The target is a 3-hydroxyacyl-ACP dehydratase from Chitinophagaceae: MLQENILELVPQRPPFLMIDGVLASDDKKTVTSFIIKEDNILVKDGKFSEAGLIENIAQTAAARAGVTALRKNKPVAIGYIAAVQNLEIIALPEVNNTIHTEITADNEILNVLLISGTATCNGKLLAKCNMKIFIDQNKKPQT

The starting binder is an antibody Fv with a heavy chain (HC) and a light chain (LC): VH: EVQLVQSGAEVKKPGASVKVSCKASGYTDTRSAVHWVRQAPGQGLEWMGRINLYSGNTNYAQKFQGRVTMTRDTSISTAYMELSRLRSDDTAVYYCARRASKYWGQGTLVTVSS VL: QSVLTQPPSVSEAPRQRVTISCSGSSSNIIYTAVHWYQQLPGKAPKLLIYYNDDRAAGVSDRFSGSKSGTSASLAISGLQSEDEADYYCAAVHENGYYTVFGGGTKLTVL

Residues are numbered sequentially along each chain, not by an antibody scheme. Every structure and binding outcome described here comes from computation, not from experiment.

The site centers on the target's N-terminal segment, M1 to N5, which lies between the two antibody chains. The HC also reaches the helical target residues L7 and E8. The LC covers the target strand from V22 to S25 and extends to target D20, I35, V67, R71 and H100. Each mutant is made from, and compared with, the current lead, which is initially the starting Fv.

## Mutant 1: LC Y97P

LC Y97P is predicted to weaken binding greatly. In CDR-L3, the tyrosine hydrogen-bonds to target D20 and packs against both D20 and I35. Proline has no hydroxyl, has far less reach and constrains the backbone. Any of these could matter, but the mutant yields no reliable bound model in which to tell them apart.

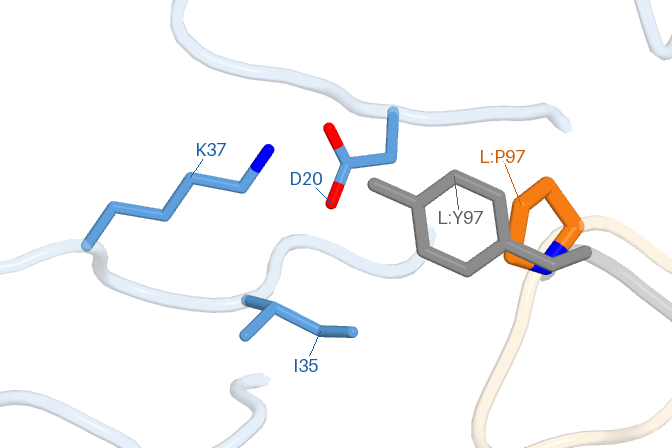
LC Y97P beside target D20, I35 and K37, with the old side chain in gray, the new one in orange and target residues in blue. Only one of the repeated predictions is pictured each time, with dashes for its possible hydrogen bonds; the text follows the consensus of the predictions, so the two can differ.

## Mutant 2: HC A97W

With HC A97W, the modelled interface deteriorates sharply. The alanine, at the base of CDR-H3, only grazes target L2, and the tryptophan mutant cannot be placed on the target with confidence. A faint contact need not mean spare room: the indole probably overfills the space where the two chains meet around L2.

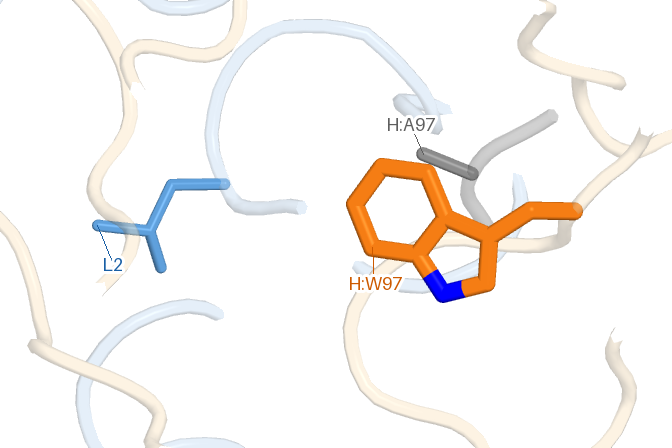
HC A97W next to target L2.

## Mutant 3: HC N52S

The predicted effect of HC N52S is positive. The CDR-H2 asparagine hydrogen-bonds to target N5, whereas serine makes only slight contact with it in this model. The contacts alone do not explain the gain, though a smaller polar side chain may fit more easily beside N5. This mutant becomes the current lead.

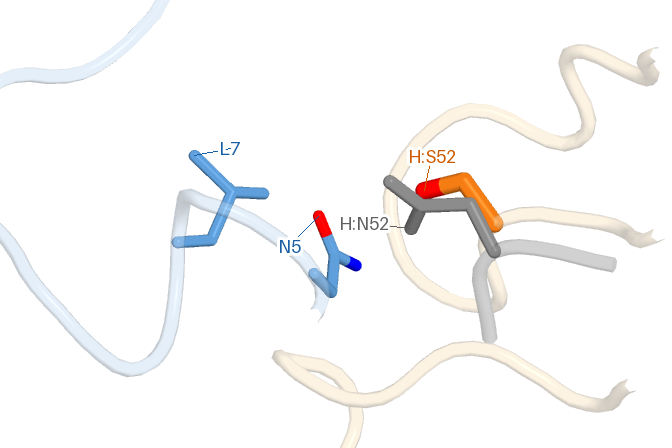
HC N52S with target N5 and L7.

## Mutant 4: HC Y54I

HC Y54I is predicted to weaken binding. This CDR-H2 tyrosine lies against target L7 and R13, and isoleucine retains only L7. Elsewhere, the backbones of LC N95 and G96 gain hydrogen bonds to target S33, and HC R31 moves away from the like charge of target R13, but these changes do not compensate. The aromatic ring probably spans the leucine and arginine better than a short, branched side chain can.

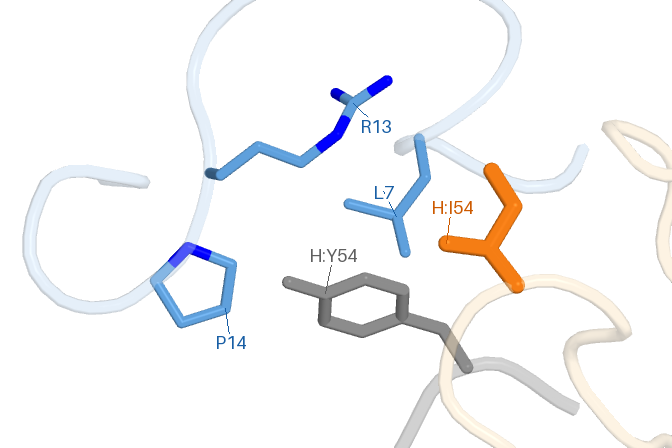
HC Y54I with target L7, R13 and P14.

## Mutant 5: LC Y50W

LC Y50W leaves the modelled interface essentially unchanged. Tyrosine and tryptophan at this framework position both pack against target M1 and R71. Either aromatic face appears to serve, and the larger ring brings no evident benefit. The current lead keeps its tyrosine.

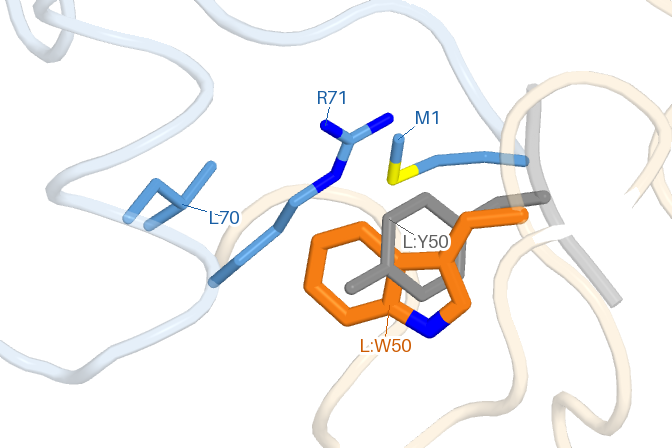
LC Y50W with target M1, L70 and R71.

## Mutant 6: LC Y51F

For LC Y51F, the predicted effect is negative. In CDR-L2, the tyrosine packs on target V22, A24 and V67 and hydrogen-bonds to target E4. Phenylalanine keeps that packing and adds target M1 and S25, but it has no hydroxyl for E4. Elsewhere, LC T99 gains a hydrogen bond to the target Q3 backbone and LC V92 loses contact with target L23. The missing bond to the carboxylate is the likeliest cost.

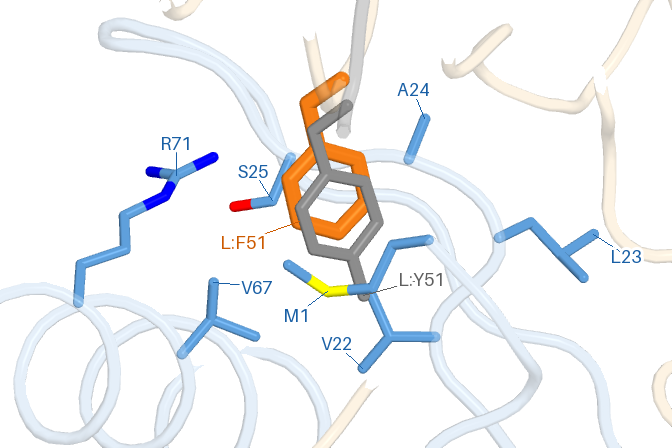
LC Y51F among target M1, V22, L23, A24, S25, V67 and R71.

## Mutant 7: HC S32R

The modelled interface deteriorates markedly with HC S32R. This CDR-H1 serine packs against target E8 and hydrogen-bonds through its backbone to target N5. Arginine might seem a natural partner for E8, yet it scarcely reaches the glutamate and forms no salt bridge. The N5 bond disappears, as does the packing of HC A100 on target E4, suggesting that the long side chain disturbs the local fit.

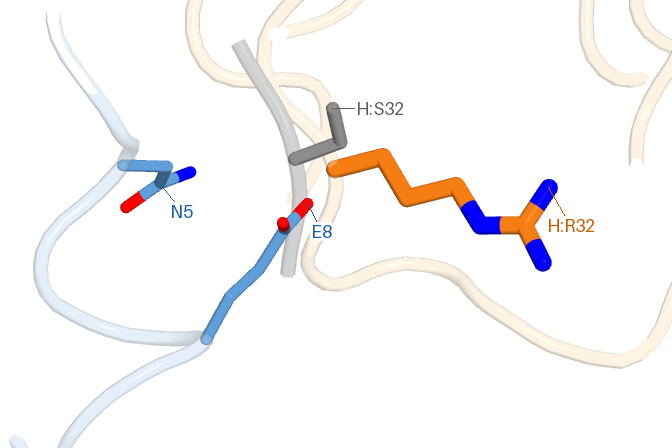
HC S32R with target N5 and E8.

## Mutant 8: LC G96E

LC G96E has a strongly negative predicted effect. The backbone of this CDR-L3 glycine hydrogen-bonds to target Q3, and no trustworthy complex is obtained with glutamate. The loop may need glycine's conformational freedom, or it may lack room for a charged side chain.

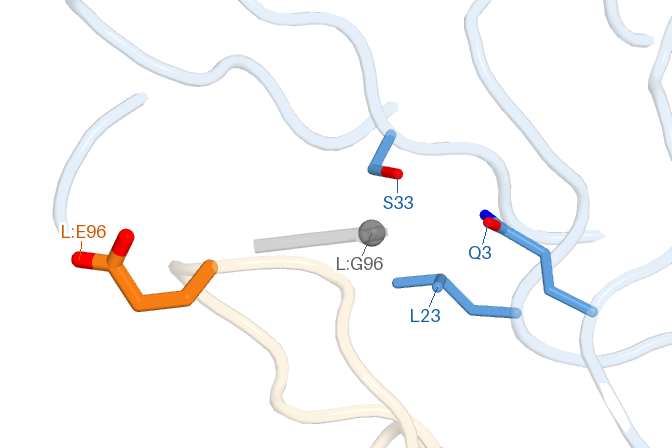
LC G96E laid onto the earlier design's pose, with target Q3, L23 and S33.

## Mutant 9: HC S32Y

HC S32Y is predicted to weaken binding, though less severely than arginine. Tyrosine preserves the packing on target E8 but loses serine's backbone hydrogen bond to target N5. Both large replacements also take HC D29 away from the like charge of E8, without net benefit. Together they suggest that a small residue here lets CDR-H1 sit close to N5.

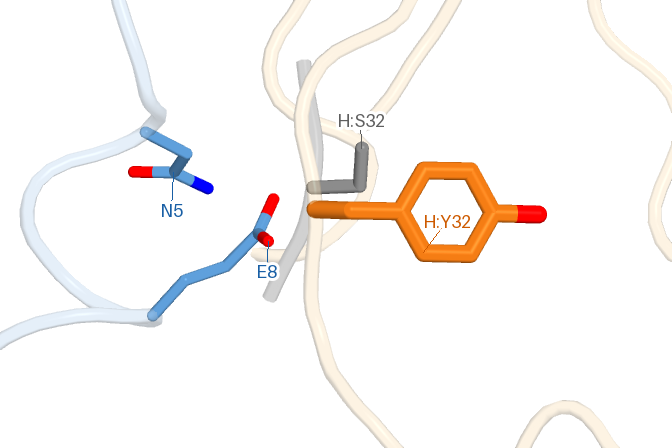
HC S32Y with target N5 and E8.

## Mutant 10: LC Y31R

With LC Y31R, the modelled interface improves. Arginine packs against target H100 just as the CDR-L1 tyrosine does, presumably using its long chain and flat guanidinium group in place of the ring. The new interaction lies elsewhere, a hydrogen bond from LC Y50 to target R71, so the benefit may be indirect. The substitution joins HC N52S in the current lead.

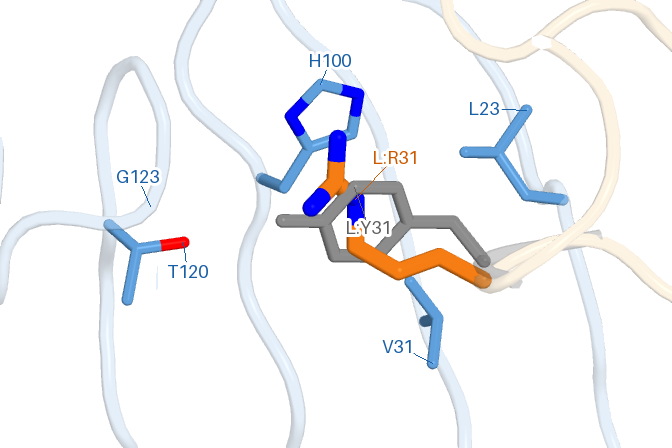
LC Y31R with target L23, V31, H100, T120 and G123.

## Mutant 11: LC Y51F

Made in the new lead, LC Y51F again has a negative predicted effect. The ring stays on target V22, A24 and V67, but the hydrogen bond to target E4 goes, along with packing on M1 and S25. HC V37 and W104 also lose contact with target L2, and LC Y37 no longer packs on target M1. The packing changes differ between the two backgrounds while the loss of the E4 bond is common to both, which points to the hydroxyl.

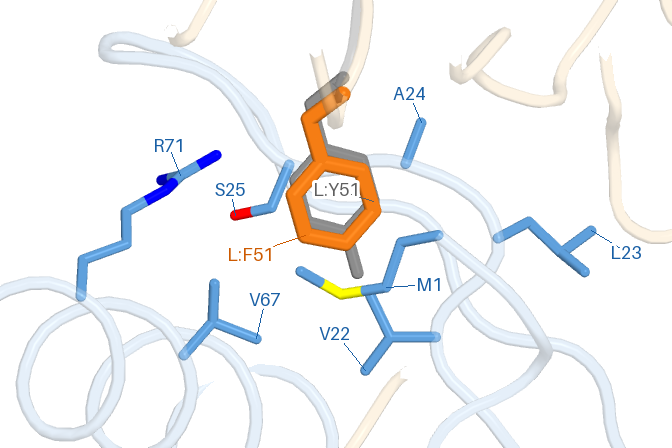
LC Y51F among target M1, V22, L23, A24, S25, V67 and R71.

## Mutant 12: LC T32L

LC T32L is predicted to weaken binding substantially. Threonine and leucine at this CDR-L1 position both pack on target L23, and the hydrogen bond between LC Y50 and target R71 is lost. Pairing two leucines looks attractive, but the neighboring LC A33 makes a backbone-to-backbone hydrogen bond with L23. Extra bulk may strain that close approach.

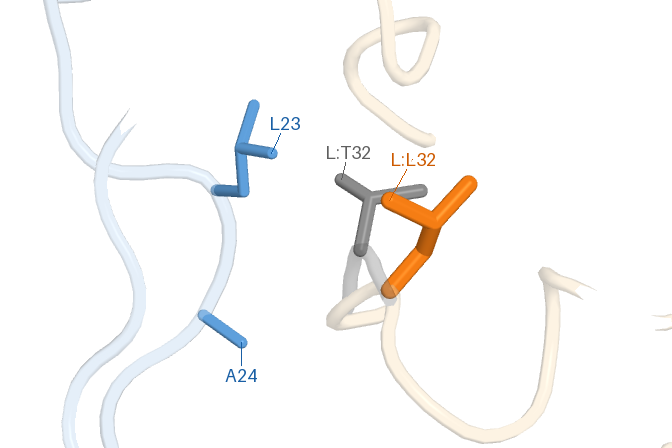
LC T32L with target L23 and A24.

## Mutant 13: LC H35V

The predicted effect of LC H35V is strongly negative. This CDR-L1 histidine packs on target M1 and hydrogen-bonds to its backbone. The valine mutant has no dependable binding pose. Shorter and wholly nonpolar, valine cannot supply that bond and probably leaves the target's N-terminus poorly anchored.

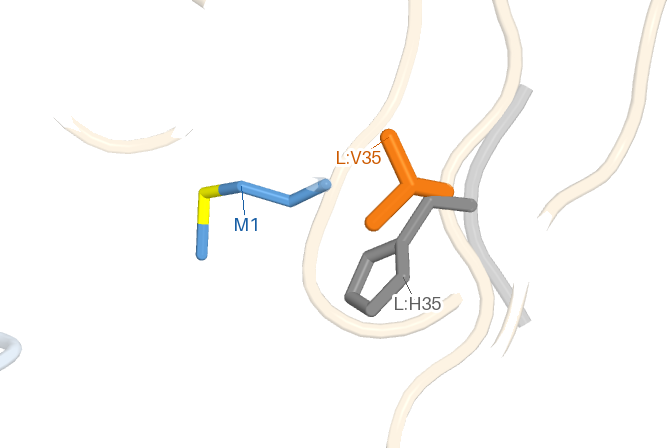
LC H35V laid onto the earlier design's pose, with target M1.

## Mutant 14: LC T32S

LC T32S is predicted to strengthen binding. Threonine packs on target L23, whereas serine only brushes L23 and A24, and the LC G96 backbone loses its hydrogen bond to target Q3. The gain therefore does not come from added contacts. Read alongside the leucine mutant, it suggests that less bulk lets CDR-L1 settle more comfortably against the strand. The current lead takes on this substitution.

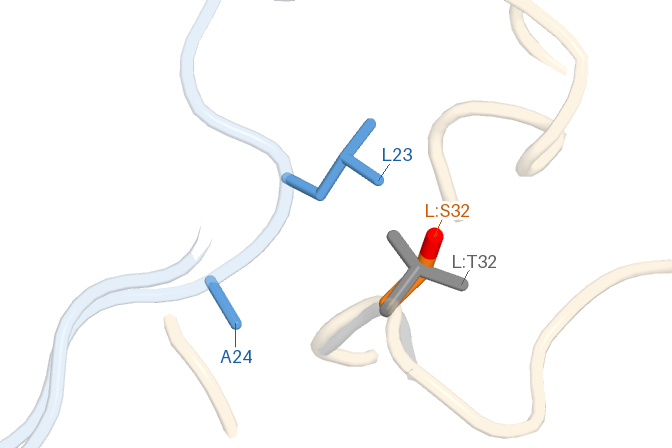
LC T32S with target L23 and A24.

## Mutant 15: LC Y97P

In this background, LC Y97P has a roughly neutral predicted effect, and the current lead stands. The tyrosine now packs only on target I35, and proline makes just a glancing contact with target Q3. In the starting Fv, where this substitution is very damaging, the tyrosine also engages target D20. With that interaction already absent there may be less to lose, a reminder that a substitution's effect depends on its background.

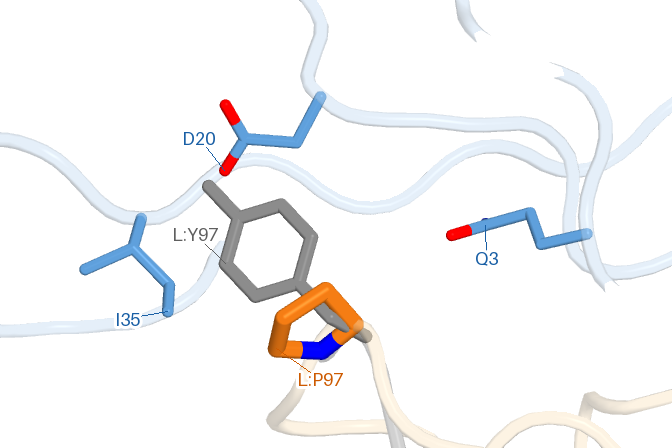
LC Y97P with target Q3, D20 and I35.

## The resulting Fv

The best design overall carries HC N52S and LC Y31R+T32S: VH: EVQLVQSGAEVKKPGASVKVSCKASGYTDTRSAVHWVRQAPGQGLEWMGRISLYSGNTNYAQKFQGRVTMTRDTSISTAYMELSRLRSDDTAVYYCARRASKYWGQGTLVTVSS VL: QSVLTQPPSVSEAPRQRVTISCSGSSSNIIRSAVHWYQQLPGKAPKLLIYYNDDRAAGVSDRFSGSKSGTSASLAISGLQSEDEADYYCAAVHENGYYTVFGGGTKLTVL

Its interface is modelled with confidence, and it is predicted to bind far better than the starting Fv. In this final model, HC S52 does hydrogen-bond to target N5, while the bond between LC Y50 and target R71 is absent.

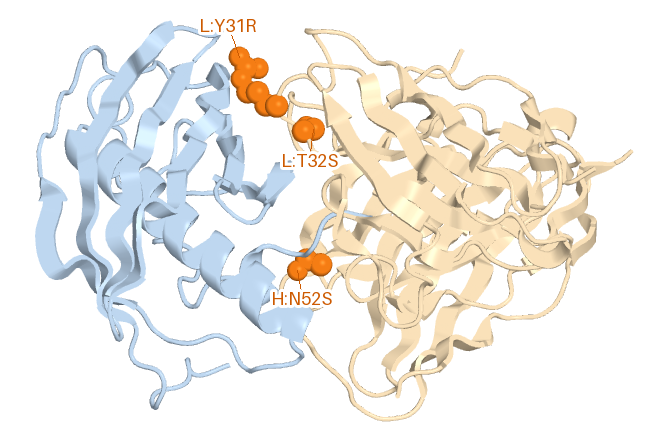
The final complex, with the target in pale blue, the binder in pale orange and side chains that differ from the start as orange spheres.

## What the target asks of a binder

The predictions favor a close grip on the target's N-terminus. LC H35 and Y37 and HC H35 hydrogen-bond to the backbone of this segment, while HC V37 and W104 and LC F101 surround target L2. LC 51 is best as tyrosine, with its ring on target V22, A24 and V67 and its hydroxyl on E4. Aromatic side chains suit HC 54, against target L7 and R13, and LC 50, against target M1 and R71, where LC D54 adds a salt bridge to the arginine. Arginine is preferred to tyrosine at LC 31, beside target H100.

Where the loops approach target N5 and L23, the models favor serine at HC 32, HC 52 and LC 32. They disfavor bulk at HC 32, HC 97 and LC 32, glutamate in place of LC G96, and substitutions that strip the hydrogen-bonding groups from LC H35 or Y51. Proline at LC 97 is tolerated only in the later background and offers no predicted gain.